# Design review: an antibody Fv against a Penicillium acyl-CoA dehydrogenase

Target sequence: MAISPHASYSLEDVASHNQENSLWVIIDDKIFDLTSYLDDHPGGKKVLLSVGGQDATKKYHKYHRPAIMHKYGNDLCIGTLRRDSKPGKGLQKLFSSIFHR

Starting Fv: VH: EVQLQESGPSLVKPSQTLSLTCSVTGDSINDWSFSWIRKFPGNKLEYMGYIDLFWFTFYHPSLKSRISITRDTSKNQHYLQLSSVTTEDTATYYCANTSRSYWGEGTLVTVSA VL: DIVLTQSPATLSVTPGDSVSLSCRASQSVDDELHWYQQKSHESPRLLIKYASKLMSGIPSRFSGSGSGTDFTLSINSVETEDFGMYFCQQNDDPPPTFGGGTKLEIK

This is the structural model for those sequences.
């Protein structure tokens, strides 16, 4: 596969991955597949499942430095979060920025 | 092959801070979680806490005010600090990745005046 | 904290005997119950995780069963290398806890 960039997923796509056989977490708009880690978590499955399919960015940055995620988190990264706007929202934001400047 | 080795003092005085290092050698283990477990005289085991691959920590509630577990992935080391020790903290201390069954040899720490 | 009660505290057997060790939890831990062996002067070794999943490299004479609150570790035809301490451990509800252990000793 000559070009295979990371896939882009919506919040709804990620939200369904909150199960033992598919467990995804969002950190800094990156999506990490923790499914193979679930059985290795010393605090058990419930702890990880409770954050599955969710954006854990604030919780992560409370306790971690961003550079560490870059180093080994990329091995578990499967894509990026697409933050969809309602079709008119982005255009209204652009117009507001242009006209009020 | 992965090997874990605890290092630190074998004798600590009451009220001091116990500091132990877990050194990991072998394959890269950046995506591993590590735990500290101690065995008291009388063969009782206590799960003191862990640090996971995202550096979230968990501490046993009875130790939460005195314990710190940290890691340095550039050195492949994990650390335990236990402050304000008493003789009841005398135990053999293990670092481990329990789910993969990798344990250090354990280090006996005696807290005595 | 979830209390794990292991029985018997000591089990004296002759090599070749088959034995069962019990672990009972103070509340359900579903299948998040794990069994460890610790021989004299050694570190613990994981035998079985998730009640019944035998770890790679562990002899097939070891098996585990149970769910919820009642769990059993079975050893078919005990060998001399099997003597030592056996602990159950749960990580369903924090904190993770260990049972008090069963000592398997030669009769």
């Amino acid at each position: 596969m000559a070009i295979s960039p990371h896939a882009s997923y919506s919040l709804e796509d990620v939200a369904s991955h909150n199960q033992e056989n598919s467990l995804w977490v969002i950190i800094d708009d990156k999506i990490f597949d923790l499914t193979s880690y679930l059985d290795d978590h010393p605090g058990g499955k419930k702890v990880l499942l409770s954050v599955g399919g969710q954006d854990a960015t604030k919780k992560y940055h409370k306790y971690h430095r961003p550079a560490i995620m870059h180093k080994y988190g990329n091995d578990l990264c499967i894509g990026t979060l697409r933050r969809d706007s309602k079709p008119g929202k982005g255009l209204q934001k652009l117009f507001s920025s242009i006209f009020h400047r | 092959e992965v090997q874990l080795q605890e290092s630190g003092p074998s004798l600590v005085k009451p009220s001091q801070t116990l500091s132990l290092t877990c050194s990991v050698t072998g394959d890269s283990i950046n995506d591993w979680s590590f735990s500290w477990i101690r065995k008291f005289p009388g063969n009782k085991l206590e799960y003191m806490g862990y640090i996971d691959l995202f550096w979230f920590t968990f501490y046993h509630p009875s130790l939460k005010s005195r314990i710190s577990i940290t890691r340095d992935t550039s050195k492949n080391q994990h650390y335990l600090q236990l402050s304000s020790v008493t003789t009841e903290d005398t135990a053999t201390y293990y670092c481990a990745n329990t789910s993969r069954s990798y344990w250090g040899e354990g280090t006996l720490v005696t807290v005595s005046a | 904290d979830i209390v794990l009660t292991q029985s018997p505290a000591t089990l004296s057997v002759t090599p070749g005997d088959s034995v069962s060790l019990s672990c009972r939890a103070s509340q359900s831990v579903d299948d998040e119950l794990h069994w460890y062996q610790q021989k004299s002067h050694e570190s613990p070794r994981l035998l079985i995780k998730y009640a019944s999943k035998l770890m790679s490299g562990i002899p097939s004479r070891f098996s585990g069963s149970g769910s919820g609150t009642d769990f059993t570790l079975s050893i078919n035809s005990v060998e001399t290398e099997d003597f030592g301490m056996y602990f159950c451990q749960q990580n369903d509800d924090p904190p993770p806890t260990f049972g008090g252990g069963t000592k398997l000793e030669i009769k």

The site on this acyl-CoA dehydrogenase has a charged stretch, running from Asp39 and Asp40 through Pro42 and Gly43 to Lys45 and Lys46. Beside it lies a largely hydrophobic patch that includes Ile27, Leu34, Tyr37, Tyr60, Met69 and Tyr72. The heavy chain (HC) covers the patch, and the light chain (LC) meets the lysines.

Antibody residues are marked HC or LC and numbered sequentially along each chain; unmarked residues belong to the target. All structures and binding effects here are computed predictions, not measurements. Each step mutates the baseline, meaning the best design so far.

## 1. LC Y50R/N91E

LC Tyr50 and LC Asn91 hydrogen-bond to the backbones of Asp39 and Pro42, respectively. It would seem that this pair lowers predicted affinity. The variant has no reliable pose, so the cause is uncertain, though charged side chains may suit these backbone contacts poorly.

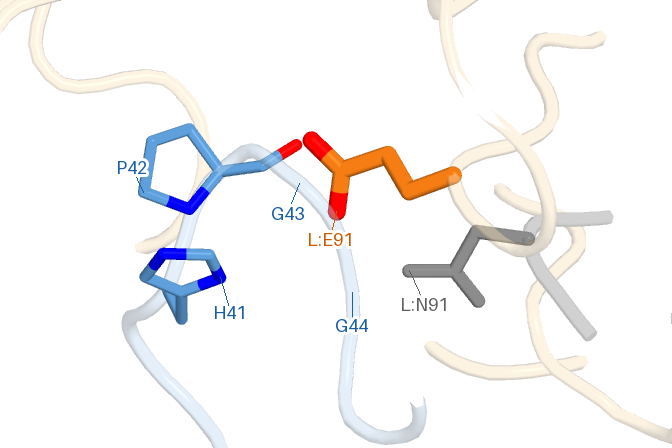
LC N91E near target His41 to Gly44, with the old side chain gray, the new one orange and the target blue. In every panel, a dashed line is a polar contact in that particular model; the discussion ignores those that don't recur across predictions.

## 2. LC E32Y

LC Glu32 lies against Lys45 and hydrogen-bonds to its backbone. Put simply, the mutant is expected to stick about as well as before. The tyrosine rests on Lys45 and Lys46, perhaps making up in packing for the lost hydrogen bond. The baseline stands.

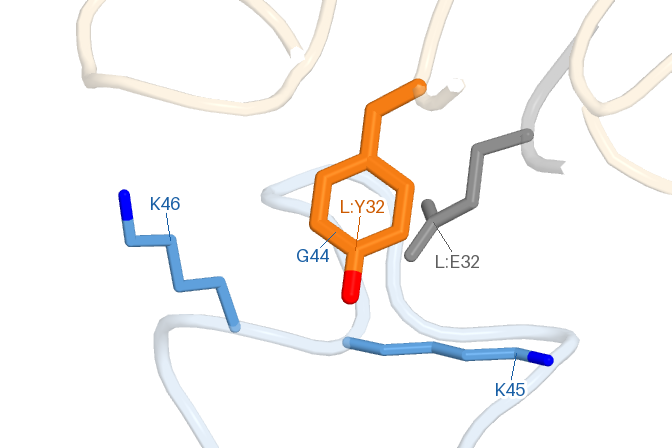
LC E32Y beside target Gly44, Lys45 and Lys46.

## 3. HC Y50W and LC D31E

HC Tyr50 covers His41, Pro42 and Gly43, while LC Asp31 only grazes Lys45. The change is roughly neutral for modelled binding and is not kept. The pose shifts, the tryptophan covers Pro42 and Gly43, and the glutamate finds no steady partner. New hydrogen bonds to Asp40 may offset one lost to His41.

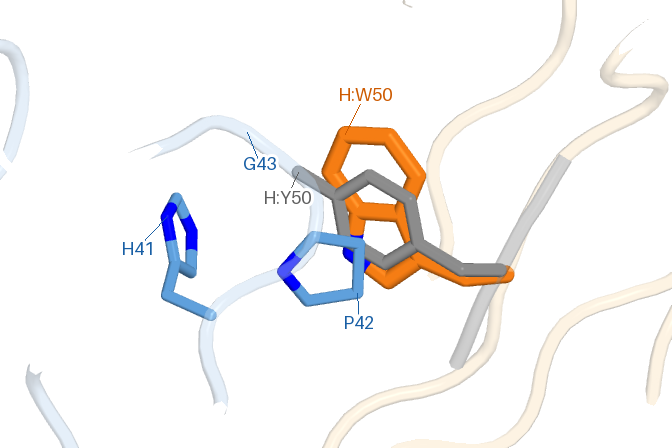
HC Y50W at target His41 to Gly43, with the old binder overlaid on the new pose.

## 4. LC N91Y/D92S

LC Asn91 bonds to the Pro42 backbone, and LC Asp92 forms a salt bridge with Lys46. With both replaced, the Fv is predicted to bind more loosely. No dependable pose emerges. Both variants that replace LC Asn91 lose ground, suggesting that it matters, but neither isolates it.

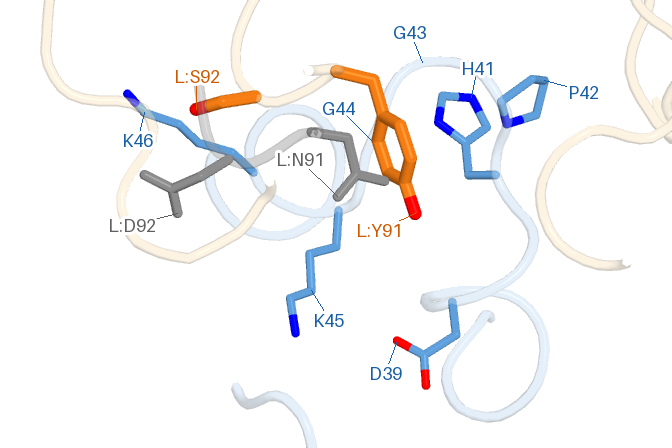
LC N91Y/D92S near target Asp39 and His41 to Lys46.

## 5. HC W32P and LC P94L

Neither HC Trp32 nor LC Pro94 touches the target consistently. This pair appears to raise predicted affinity, and it enters the baseline. HC Pro32 now meets Tyr72, and LC Leu94 reaches Gly43 and Val47. Either new nonpolar contact could account for the gain.

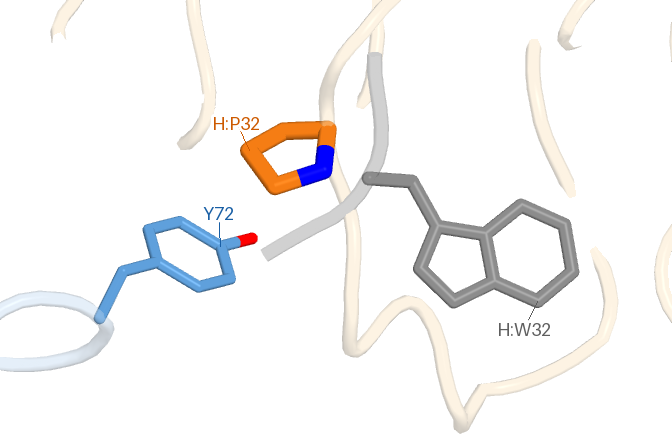
HC W32P beside target Tyr72.

## 6. HC L53V

HC Leu53 nestles against Tyr37, Tyr72 and Leu76, with a backbone hydrogen bond to Tyr37. In short, L53V is expected to make the Fv stick less tightly. Valine merely brushes Gly73. It is still hydrophobic, but probably too short to reach the tyrosines.

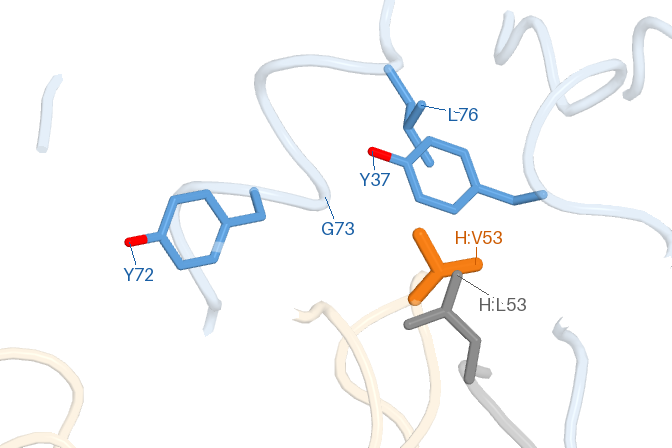
HC L53V among target Tyr37, Tyr72, Gly73 and Leu76.

## 7. LC D92W

LC Asp92 pairs with Lys46. The D92W change is about neutral for computed binding, so the aspartate stays. Tryptophan lies along Lys46 while LC Asp93 takes over the salt bridge, which likely cushions the swap.

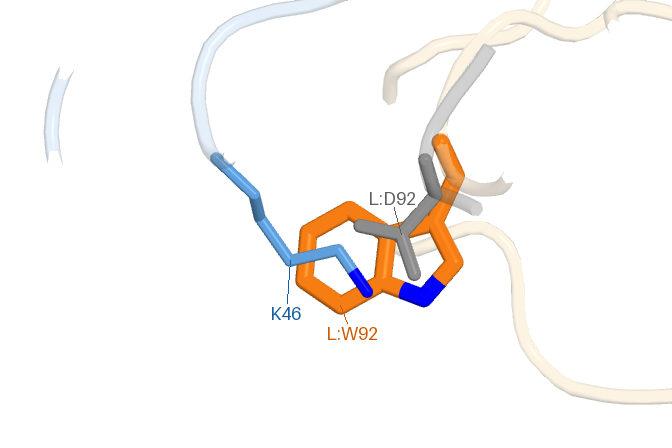
LC D92W beside target Lys46.

## 8. HC F54Y/F56I

HC Phe54 sits among Ile27, Phe32, Leu34, Tyr60 and Met69, and HC Phe56 leans on Lys59 and Tyr60. The double mutant is predicted to bind far more loosely, and it has no trustworthy pose. Burying a hydroxyl in a greasy pocket could be costly, as could losing the neighboring ring.

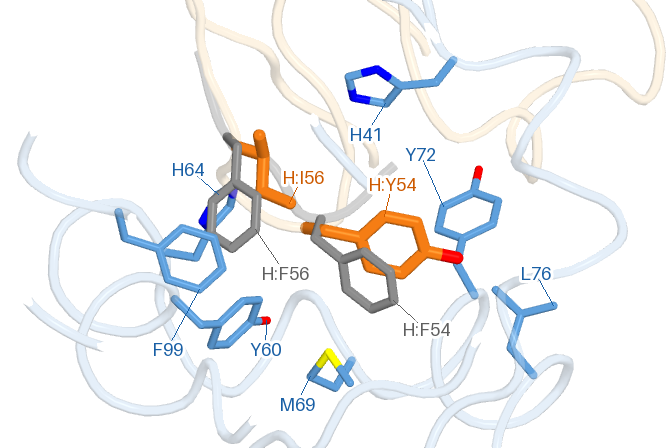
HC F54Y/F56I near target His41, Tyr60, His64 and Met69.

## 9. HC R100K

HC Arg100 forms a salt bridge with Asp40. It would seem that R100K leaves predicted affinity higher, and it joins the baseline. Lysine keeps the bridge, while heavy-chain packing rearranges around His70, Tyr72 and Gly73. The contacts do not clearly explain the gain.

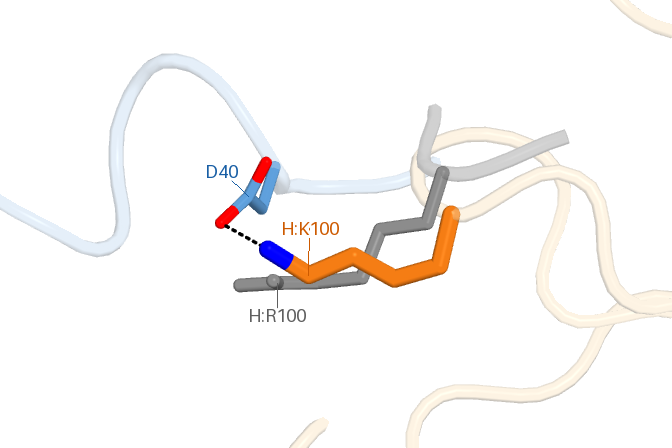
HC R100K facing target Asp40.

## 10. HC W55G

HC Trp55 rests on His64. Put simply, the modelled Fv sticks about as well without this ring. Glycine hardly touches the target, but HC Phe56 picks up Tyr63, possibly compensating. The baseline is unchanged.

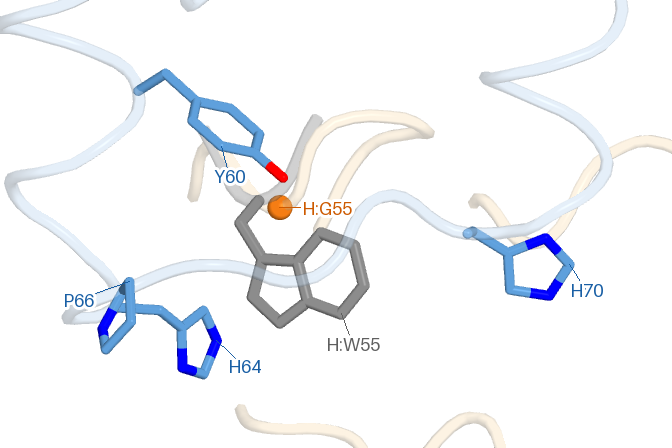
HC W55G near target Tyr60, His64, Pro66 and His70.

## 11. HC D31Q/L53T

HC Asp31 touches Tyr37 and sits near the like-charged Asp40, while HC Leu53 contacts Tyr37, Tyr72 and Gly73. The change hurts predicted binding badly. The pose moves, both new residues make little contact, and HC Ser33 loses its hydrogen bond to Tyr37. Given step 6, the short threonine is the likelier cause.

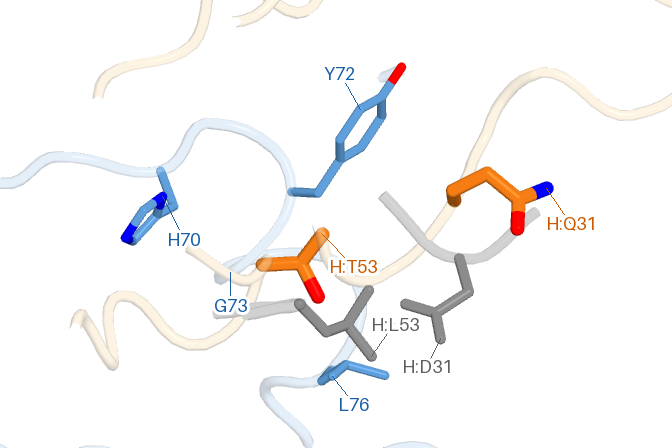
HC D31Q/L53T near target His70, Tyr72, Gly73 and Leu76, with the old binder overlaid on the new pose.

## 12. HC S33E and LC D31E

HC Ser33 hydrogen-bonds to Tyr37 and touches Pro42, and LC Asp31 now pairs with Lys45. With these mutations, the Fv is expected to bind more loosely. HC Glu33 keeps the Tyr37 bond, but the salt bridges to Lys45 and Asp40 both disappear. An added acid near Asp40 may disturb its pairing with HC Lys100.

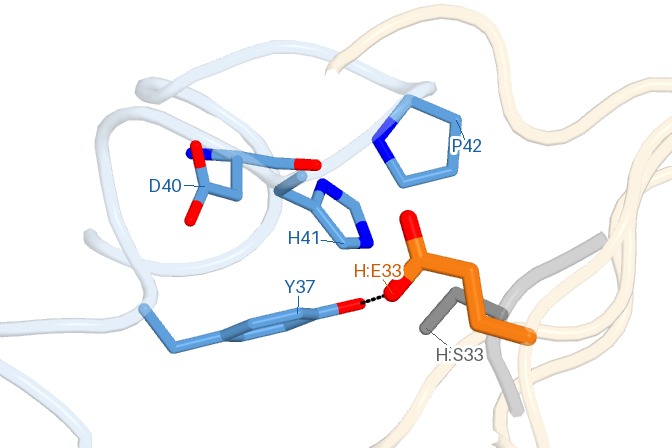
HC S33E near target Tyr37, Asp40, His41 and Pro42.

## 13. HC D31V/W55G

HC Asp31 still lies against Tyr37 and close to Asp40, and HC Trp55 against His64. The pair seems to raise predicted affinity and becomes the baseline. Both new residues touch only lightly, but HC Pro32 gains Tyr37 and Tyr72, and HC Leu53 forms a backbone-to-backbone hydrogen bond with His70. W55G alone is neutral, so D31V probably contributes by relieving repulsion, perhaps helped by a more flexible glycine loop.

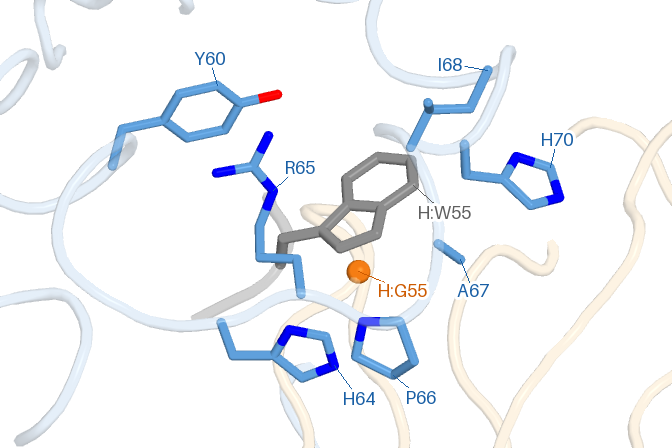
HC W55G near target Tyr60, His64 to Ile68, and His70.

## 14. HC S99P and LC E32Y

HC Ser99 hydrogen-bonds to Asp40, and LC Glu32 to the Lys45 backbone. In short, this variant is predicted to stick far less tightly. Both hydrogen bonds go, along with heavy-chain contacts to Arg65 and Pro66. E32Y is neutral on the starting design, so suspicion falls on the proline, which touches Asp40 but cannot donate a hydrogen bond.

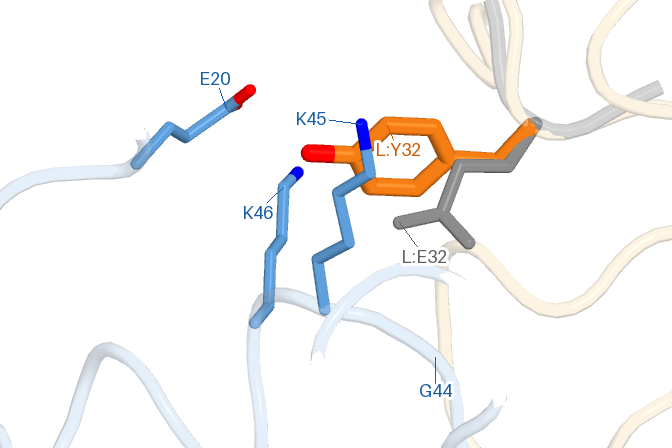
LC E32Y near target Glu20, Gly44, Lys45 and Lys46.

## 15. HC S99R and LC L94I

HC Ser99 bonds to Asp40, while LC Leu94 now only skims Gly43. The change hurts modelled binding. Arginine gains a salt bridge with Asp39, and the isoleucine stays peripheral. The hydrogen bonds from HC Ser99 to Asp40 and from LC Asn91 to Pro42 are lost, which may outweigh the new charge pairing.

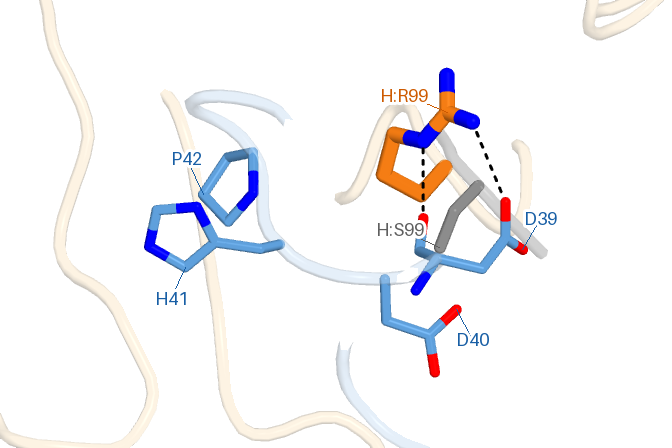
HC S99R near target Asp39 to Pro42.

## 16. HC I29D

HC Ile29 packs against Lys71. With I29D, the Fv is predicted to bind more loosely. Aspartate forms a salt bridge with Lys71, yet CDR-H2 lets go of Arg65 and Pro66. The isoleucine may help position the loops in a way that a surface charge pair cannot.

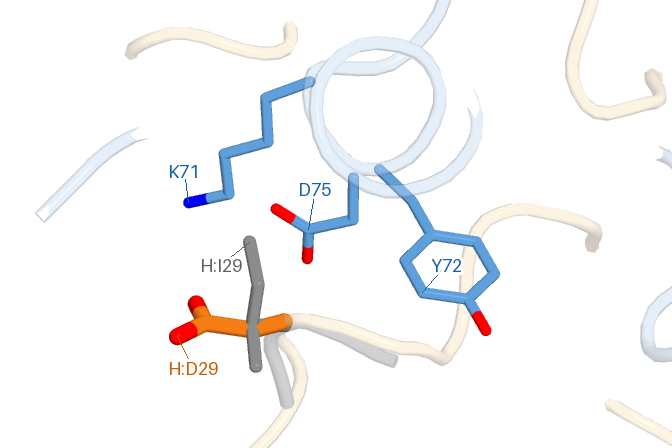
HC I29D near target Lys71, Tyr72 and Asp75.

## 17. HC G55Y

HC Gly55 lightly brushes Arg65 through Ile68. It would seem that G55Y leaves predicted affinity much lower. Tyrosine engages His64 and Ile68, but HC Phe54 and HC Phe56 lose Arg65. Earlier baselines tolerate tryptophan here, so bulk probably conflicts with the closer fit reached in step 13 specifically.

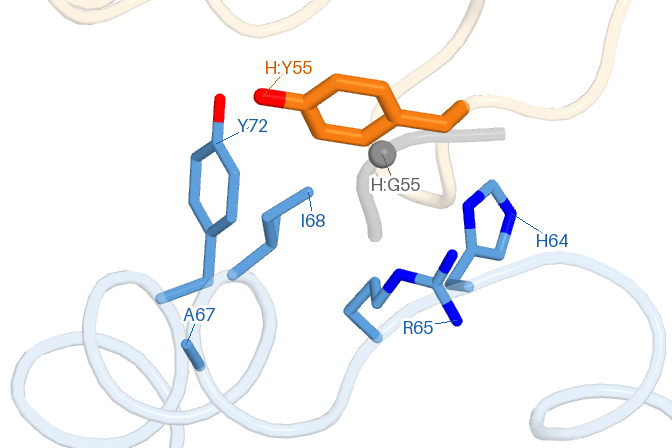
HC G55Y near target His64, Arg65, Ala67, Ile68 and Tyr72.

## The resulting design

The best design is that of step 13, carrying HC D31V/W32P/W55G/R100K and LC P94L. It is predicted to bind far better than the starting Fv, with a confidently modelled interface.

Final Fv: VH: EVQLQESGPSLVKPSQTLSLTCSVTGDSINVPSFSWIRKFPGNKLEYMGYIDLFGFTFYHPSLKSRISITRDTSKNQHYLQLSSVTTEDTATYYCANTSKSYWGEGTLVTVSA VL: DIVLTQSPATLSVTPGDSVSLSCRASQSVDDELHWYQQKSHESPRLLIKYASKLMSGIPSRFSGSGSGTDFTLSINSVETEDFGMYFCQQNDDLPPTFGGGTKLEIK

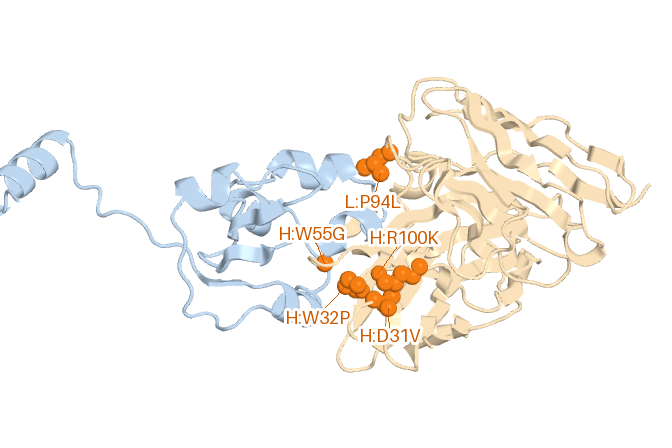
The final complex, with the target pale blue, the binder pale orange and the mutated side chains as orange spheres.

## What the target wants

On the hydrophobic patch, the predictions favor HC Leu53 reaching Tyr37 and Tyr72, HC Phe54 in the pocket and HC Phe56 against Tyr60. HC Ile29 and HC Pro32 add nonpolar packing at the edge. In the final arrangement, glycine at HC 55 appears to let CDR-H2 settle along Arg65 and Pro66.

Along the charged stretch, they favor HC Lys100 and the small donor HC Ser99 at Asp40, with neutral polar side chains at HC 33 and LC 91. Light-chain acids suit Lys45 and Lys46, although LC 32 and LC 92 each tolerate an aromatic.

The predictions argue against shortening HC 53, changing the two phenylalanines together, placing acids near Asp40 or restoring bulk at HC 55 in the final design. A new salt bridge is not expected to help if it costs established packing and hydrogen bonds.